# Side-chain changes in a minibinder against UPF0311 protein DTQ70_10570

The target was the UPF0311 protein DTQ70_10570 from Bacteroidota.

Target sequence: MEFEFAFELRVEVADIQFMGDTHRGNRRMIPITGGTFEGPAIKGKIQAGGYDWQVIRTDGVAELDARYVLQTDDGALITIVNQGLRRGPAEVMKRLSEGKEVDPSEYYFRSIPVFETADPKYVWLSQSVFVATGIRKPDKVMIQVYKIN

Starting minibinder sequence: GDAEARENADILELAVYWYARNPDGSAAFVDALDRAIREFAGRVRAMGTPAADEIVAHLERLLEGVEPIKNR

A model of the two together, with the target as the first chain:
Amino acid sequence: MEFEFAFELRVEVADIQFMGDTHRGNRRMIPITGGTFEGPAIKGKIQAGGYDWQVIRTDGVAELDARYVLQTDDGALITIVNQGLRRGPAEVMKRLSEGKEVDPSEYYFRSIPVFETADPKYVWLSQSVFVATGIRKPDKVMIQVYKIN
Amino acid sequence: GDAEARENADILELAVYWYARNPDGSAAFVDALDRAIREFAGRVRAMGTPAADEIVAHLERLLEGVEPIKNR
Repeated sequence: MEFEFAFELRVEVADIQFMGDTHRGNRRMIPITGGTFEGPAIKGKIQAGGYDWQVIRTDGVAELDARYVLQTDDGALITIVNQGLRRGPAEVMKRLSEGKEVDPSEYYFRSIPVFETADPKYVWLSQSVFVATGIRKPDKVMIQVYKIN
Repeated sequence: GDAEARENADILELAVYWYARNPDGSAAFVDALDRAIREFAGRVRAMGTPAADEIVAHLERLLEGVEPIKNR
């Protein structure tokens, strides 16, 4: 498959809220407080008020479920639902859960962001399959979004 | 090679998995997902290795997961 870079998300986050072990797994939630996104064909801001509803499965895999709103510089509103997986050695996953900076080569991060918008200029986001990789930092997540061609 | 083909198949599986759980994407997105799987299966089949046969069979099963979504 060929991957075409679409844009980077620079997602600002607040402290992880740890909820403990539930019937779904080890539950945490990560508030999204803002940020920016930018690529060759699109740029703008990330609205505050979204969340990543994350669970760590019993096999140690983190399931990501981040939901938030993007606003383009020209005023379009775009929803994003970014669901994916993060996995790696237990000691690496522990450092990530503690909010420590970890080299992205030490773990696997893939997500499938799905977009929705009423703005005809940006409906191309709903007409292709995208895959993303990401780098978790203490106060932000850097996410690179690629179109599958 | 075989390892790259497996990783790409895993990416497509992830797309089918999450979409099936939240089947509210556009018809154009579903068509793009179906097309991506079919085109990649063709490339993997051309590799001609025993691993390629297994990967193609997996990709064909993923297509079955997309078909119910397309009929909504």

All structures and binding outcomes described here were computed, not measured.

## Round 1: p.Ala28Ile

The likely effect of p.Ala28Ile was weaker binding than the reference, meaning the best design so far, here the starting one. Ala28, in the binder's second helix, rested against target Gln127. Isoleucine also reached target Ser126, but the hydrogen bonds from binder Ser26 and Phe29 to that residue's backbone disappeared, as did the salt bridge from binder Arg21 to target Glu63. Branching so close to the main chain may have shifted the helix. Ala28 was kept.

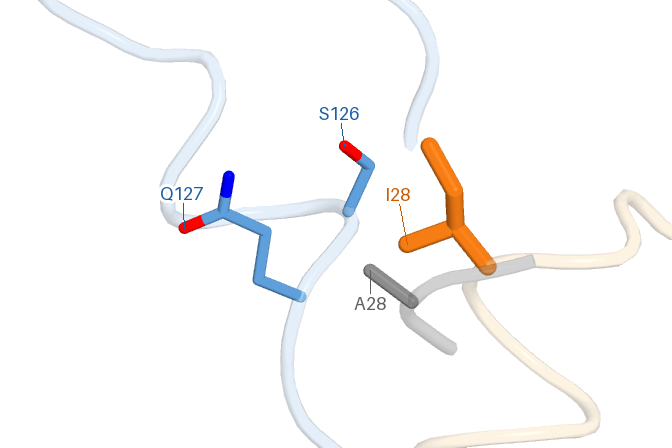
The p.Ala28Ile change beside target Ser126 and Gln127, with the old side chain gray, the new one orange and target residues blue. Here and below, any dashes link polar atoms that lie close in one sampled model; a bond that most other predictions lack is treated as absent in the text.

## Round 2: p.Ala36Ile

With p.Ala36Ile in place, the binder was predicted to outbind the reference. Ala36, farther along the second helix, had only grazed target Ile148, whereas isoleucine packed against both Ile148 and Val129. Filling this hydrophobic gap probably outweighed the loss of binder Phe29's backbone hydrogen bond to target Ser126 and binder Ala32's contact with target Ser128. This variant became the reference.

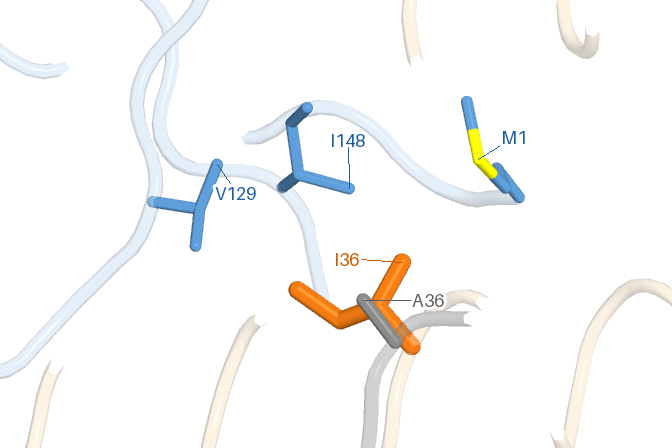
The p.Ala36Ile change with target Met1, Val129 and Ile148.

## Round 3: p.Ala15Leu

Judged against the reference, the p.Ala15Leu variant's predicted hold on the target was far looser. Ala15, in the binder's first helix, sat against target Ile112, and leucine added a contact with target Val129. The contacts alone did not explain the drop, though a larger side chain may have kept the helix from seating closely. The change was discarded.

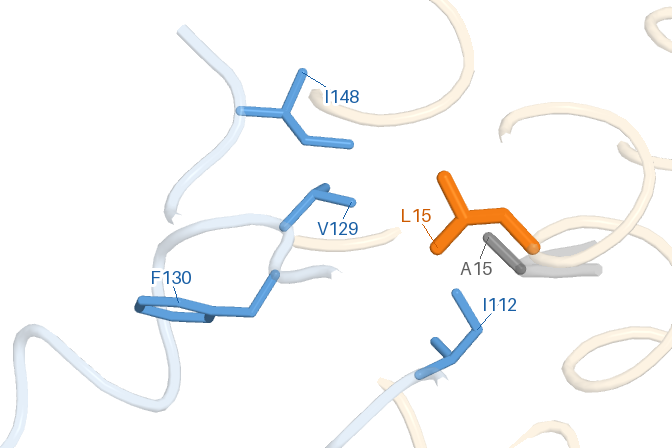
The p.Ala15Leu change among target Ile112, Val129, Phe130 and Ile148.

## Round 4: p.Leu33Phe

The p.Leu33Phe change left the design a weaker binder in the prediction. Both side chains reached from the second helix to target Val129, but with phenylalanine there, nearby binder Phe29 lost its packing against target Val114. The rigid ring may have crowded its neighbor one helical turn away. Leu33 stayed.

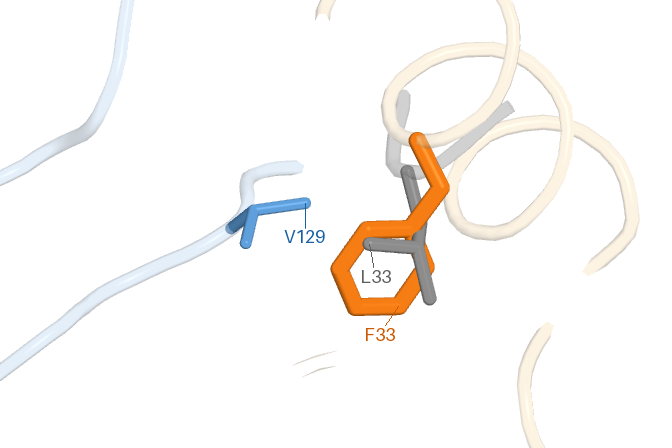
The p.Leu33Phe change next to target Val129.

## Round 5: p.Phe29Gln and p.Arg43Glu

Computed affinity after p.Phe29Gln and p.Arg43Glu stood far above that of the reference. In the binder's second helix, Phe29 had packed against target Val114 and Val129, while Gln29 instead hydrogen-bonded to the backbone of target Ser128. Binder Tyr19, from the first helix, now covered target Ile112, Val114 and Val129, perhaps using space the phenylalanine had vacated.

Binder Arg43 had only brushed target Met1, and Glu43 formed a hydrogen bond to its backbone. The pair thus added polar contacts while keeping the hydrophobic surface covered, although neither change could be credited alone. Both were carried into the new reference.

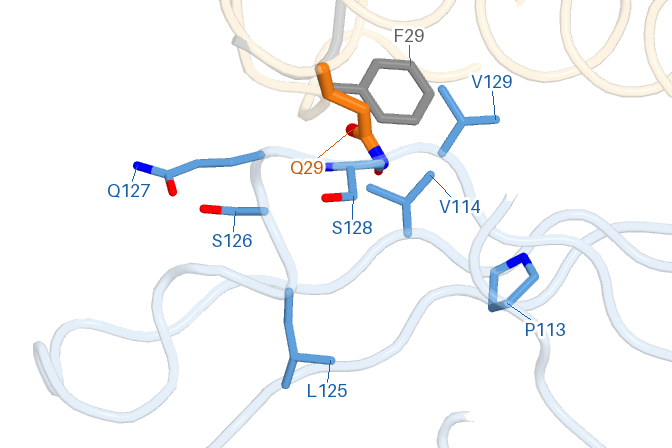
The p.Phe29Gln change with target residues including Val114, Ser126, Gln127, Ser128 and Val129.

## Round 6: p.Asn8His

The p.Asn8His variant came out at about parity in predicted affinity. At this first-helix position, asparagine and histidine both lay against target Met1 and Phe3, so the ring apparently offered nothing extra. The reference was unchanged.

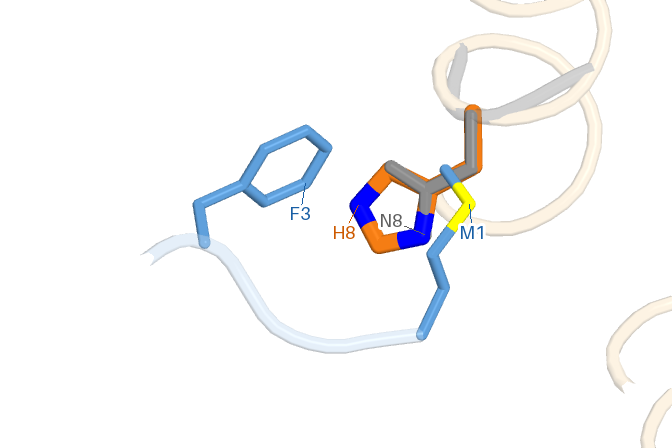
The p.Asn8His change beside target Met1 and Phe3.

## Round 7: p.Ile11Met and p.Trp18His

The expected effect of p.Ile11Met with p.Trp18His was weaker binding. In the binder's first helix, Met11 kept isoleucine's contacts with target Phe3 and Val131 and added Arg110. Binder His18 kept tryptophan's contacts with target Gln83 and Ile112 but lost Gly84. Binder Asp24 also came close to target Glu116, bringing negative charges together. That repulsion, or methionine's greater flexibility, could have contributed, but the changes were not tested separately. Neither was kept.

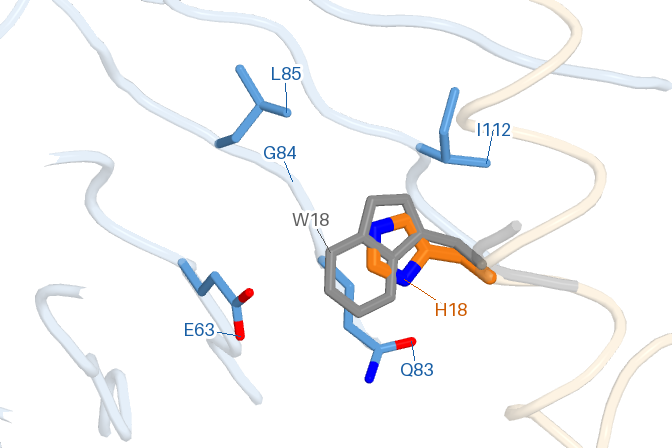
The p.Trp18His change with target Glu63, Gln83, Gly84, Leu85 and Ile112.

## Round 8: p.Ile36Trp

With p.Ile36Trp in place, the modelled binder underperformed the reference. Binder Ile36 touched target Met1, Val129 and Ile148, and tryptophan exchanged the Val129 contact for one with target Asn149. Binder Tyr19 also lost hold of Val129, although binder Tyr17 gained a hydrogen bond to target Glu63. The indole was probably too bulky for a gap that alanine had underfilled, and Ile36 was retained.

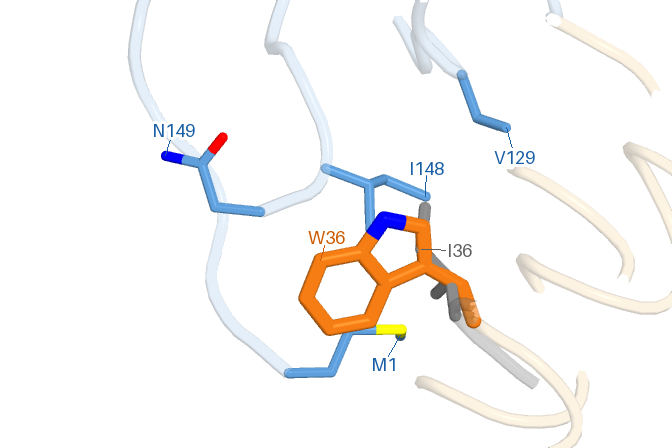
The p.Ile36Trp change among target Met1, Val129, Ile148 and Asn149.

## Round 9: p.Trp18Tyr and p.Glu43Ile

Judged against the reference, the variant carrying p.Trp18Tyr and p.Glu43Ile had much the same predicted hold. Binder Tyr18 preserved the packing against target Gln83, Gly84 and Ile112 and added a hydrogen bond to the Gly84 backbone. Binder Ile43, lacking a polar side chain, gave up the hydrogen bond to target Met1. The effects may have cancelled, or both may have been small. The reference stood.

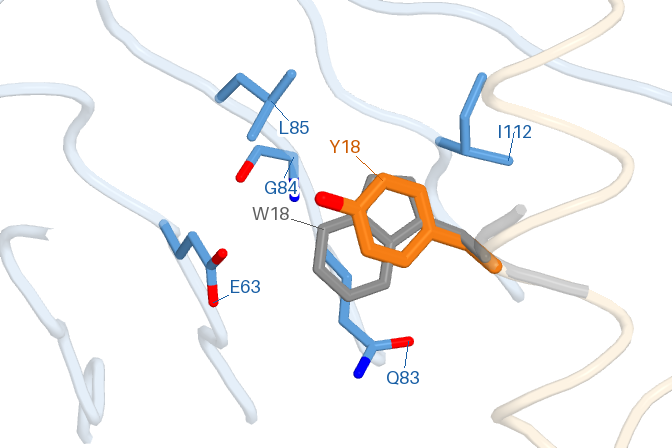
The p.Trp18Tyr change near target Glu63, Gln83, Gly84, Leu85 and Ile112.

## Round 10: p.Ala15Leu and p.Leu33Asp

Together, p.Ala15Leu and p.Leu33Asp left the design a far weaker predicted binder. In the reference, binder Ala15 met target Ile112 and binder Leu33 met target Val129. The variant could not be placed reliably on the target, so its contacts were unknown. Leu15 had already been very costly alone, and a charged aspartate facing hydrophobic Val129 plausibly added a penalty for shedding water. Both changes were dropped.

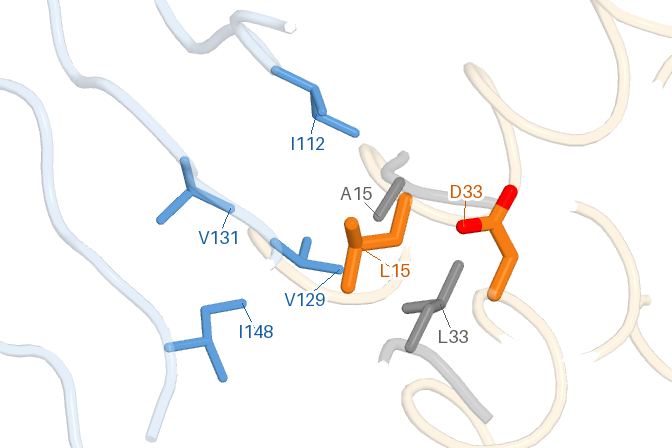
The p.Ala15Leu and p.Leu33Asp changes with target Ile112, Val129, Val131 and Ile148.

## Round 11: p.Trp18Glu

Predicted affinity after p.Trp18Glu stood roughly level with that of the reference. Glutamate still lay against target Gln83 and Ile112, and it replaced tryptophan's packing on target Gly84 with a hydrogen bond to that residue's backbone. Binder Glu7 also gained a hydrogen bond to target Tyr108. Position 18 apparently did not need a large aromatic ring, but the reference stayed as it was.

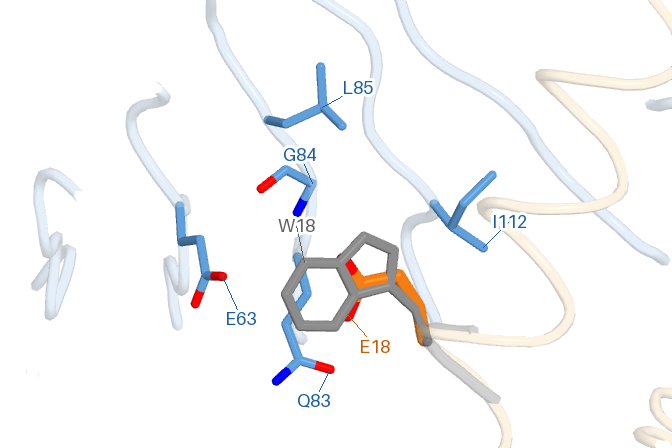
The p.Trp18Glu change beside target Glu63, Gln83, Gly84, Leu85 and Ile112.

## Round 12: p.Asn22Tyr and p.Leu33Tyr

The variant with p.Asn22Tyr and p.Leu33Tyr showed a large loss in predicted affinity. Asn22, in the binder's loop, had skimmed target Val81, Gln83 and Val114, and tyrosine settled against Gln83. Binder Tyr33 kept leucine's contact with target Val129.

Although binder Arg21 formed a salt bridge with target Glu63, binder Tyr19 came away from target Ile112, Val114 and Val129. As in round 4, a ring at position 33 may have disturbed neighboring packing, but the loop change could have shared the blame. Neither was adopted.

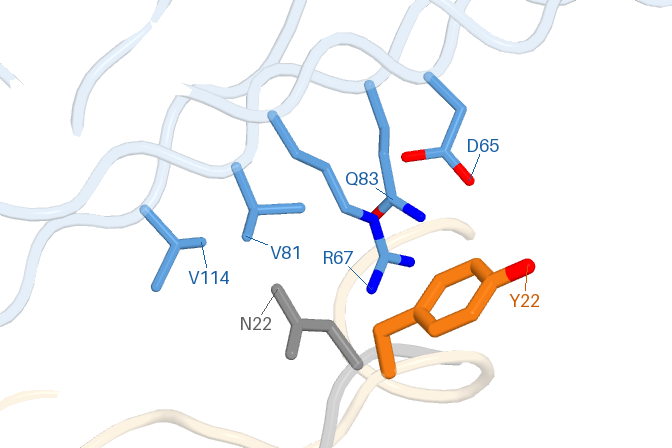
The p.Asn22Tyr change with target Asp65, Arg67, Val81, Gln83 and Val114.

## Round 13: p.Trp18Val and p.Gly25Val

The predicted effect of p.Trp18Val with p.Gly25Val was stronger binding. Binder Val18 held on to target Gln83 and Ile112 while giving up Gly84. In the binder's loop, Gly25 had scarcely reached target Val114, and valine now packed against it. Elsewhere, binder Leu14 gained contact with target Ser111, and binder Gln29 with target Ser126 and Gln127.

Less bulk in the helix and more in the loop may have let the binder sit more snugly, though the individual contributions were unresolved. The pair became part of the reference.

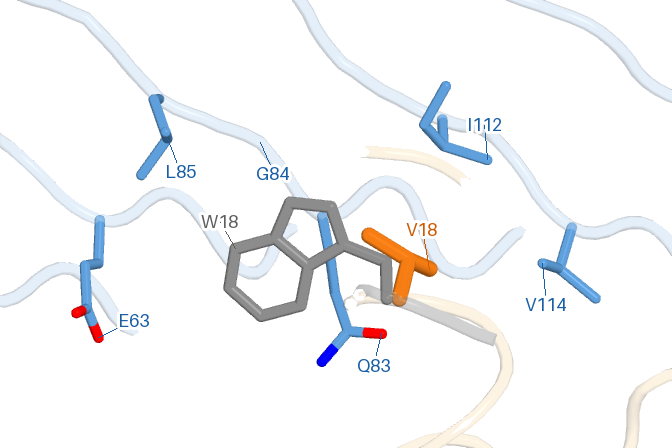
The p.Trp18Val change among target Glu63, Gln83, Gly84, Leu85, Ile112 and Val114.

## Round 14: p.Asn8Tyr

With p.Asn8Tyr in place, the binder was expected to roughly match the reference. Tyrosine met target Met1 and Phe3, just as asparagine and histidine had, suggesting that this position was fairly indifferent to side-chain size. Asn8 remained.

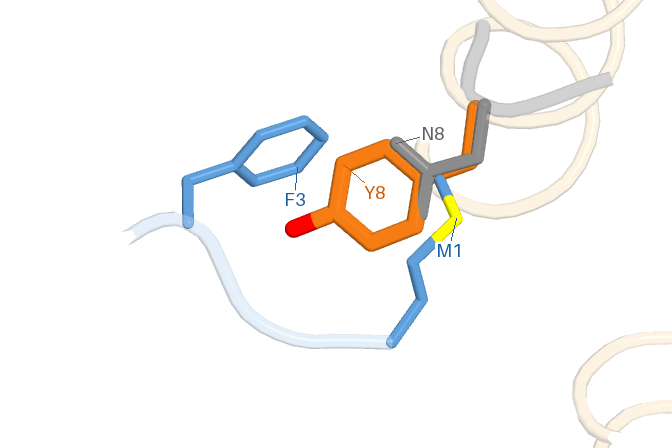
The p.Asn8Tyr change next to target Met1 and Phe3.

## Round 15: p.Leu12Phe and p.Ala28Leu

Against the reference, the computed hold after p.Leu12Phe and p.Ala28Leu was neither clearly firmer nor looser. In the binder's first helix, Phe12 kept leucine's contact with target Met1 and extended to Ile148. Binder Leu28 rested on target Gln127 as alanine had, and binder Glu43 gained packing against target Met1.

Unlike isoleucine in round 1, Leu28 left binder Ser26's hydrogen bond intact. Shape may therefore have mattered more than size, though the surrounding design had also changed. Neither change was carried forward.

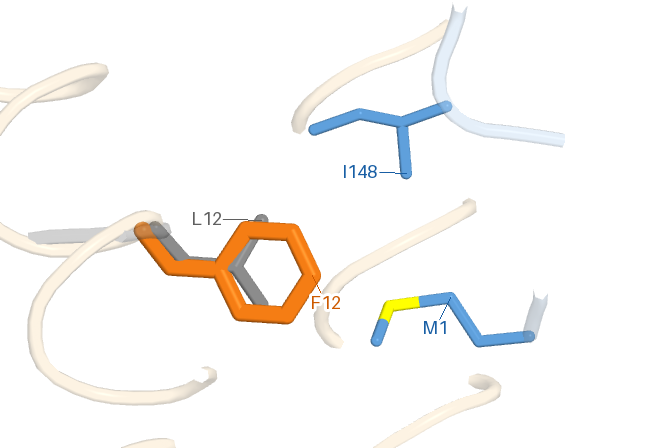
The p.Leu12Phe change beside target Met1 and Ile148.

## Round 16: p.Glu7Asn and p.Asn8Asp

The changes p.Glu7Asn and p.Asn8Asp left the design about as good a binder in the prediction. Glu7, in the binder's first helix, had packed against target Tyr108 and formed a salt bridge with Arg110, whereas Asn7 found no consistent partner. Binder Asp8 still touched target Met1 and Phe3. The salt bridge may have been worth little, as is common where water competes for the charges. The reference was retained.

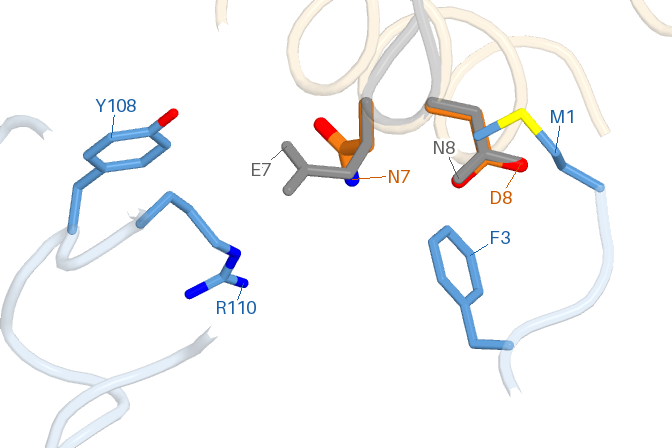
The p.Glu7Asn and p.Asn8Asp changes with target Met1, Phe3, Tyr108 and Arg110.

## Round 17: p.Ala15Tyr and p.Glu43Trp

Modelled affinity after p.Ala15Tyr and p.Glu43Trp stood far below that of the reference. Binder Tyr15 reached beyond target Ile112 to Val129, Phe130, Val131 and Ile148, hydrogen-bonding to the backbones of Phe130 and Val131. Binder Tyr17 gained a hydrogen bond to target Glu63, while binder Trp43 lost glutamate's bond to target Met1.

Binder Leu14, Tyr19 and Ala28 also lost contact with target Ser111, Val114 and Gln127, respectively. Given the result for leucine in round 3, bulk at position 15 probably pried other parts of the interface apart, though Trp43 may have contributed. Both changes were discarded.

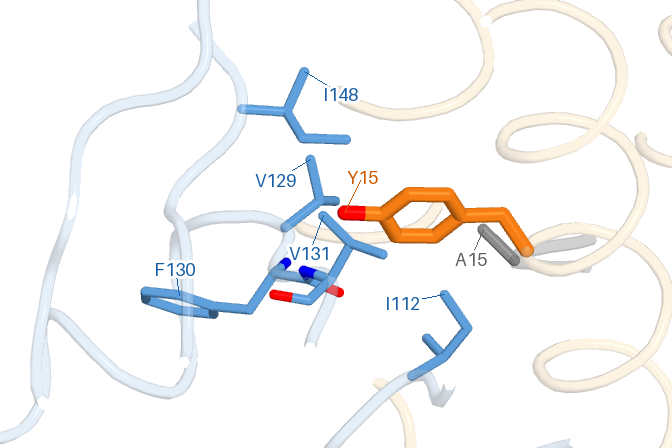
The p.Ala15Tyr change among target Ile112, Val129, Phe130, Val131 and Ile148.

## The best design

The round 13 variant ranked highest and was predicted, with a confidently modelled interface, to bind far better than the start. It carried p.Trp18Val, p.Gly25Val, p.Phe29Gln, p.Ala36Ile and p.Arg43Glu.

Final sequence: GDAEARENADILELAVYVYARNPDVSAAQVDALDRIIREFAGEVRAMGTPAADEIVAHLERLLEGVEPIKNR

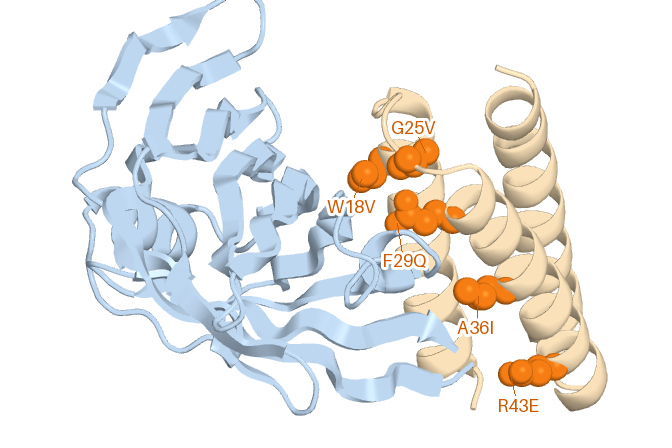
The whole final complex, with the target pale blue, the binder pale orange and side chains differing from the start shown as orange spheres.

## What this target wanted from a binder

The predictions favored closely fitted hydrophobic cover for the target's strand residues Ile112, Val114, Val129 and Ile148. On the binder, that meant a tiny side chain at Ala15, medium aliphatic ones at Leu33 and Ile36, and room for the Tyr19 ring to lie across the patch. Binder Ile11 and Leu14 extended the cover to target Phe3, Val131 and Leu85, while binder Leu12 and Phe40 met target Met1. Valines at binder positions 18 and 25 were favored as a pair.

Around this core, the predictions favored polar side chains able to hydrogen-bond to the target's backbone. Binder Gln29 and Glu43, introduced together, reached target Ser128 and Met1, and binder Ser26 reached target Ser126. Binder position 8 tolerated varied chemistry, and the Glu7 salt bridge appeared dispensable.

The changes to avoid in the binder were bulk at position 15 above all, aromatic rings and probably charge at 33, tryptophan at 36 and isoleucine at 28. Extra contacts from a larger side chain did not ensure better predicted binding, and every variant that cost Tyr19 some of its packing ranked lower.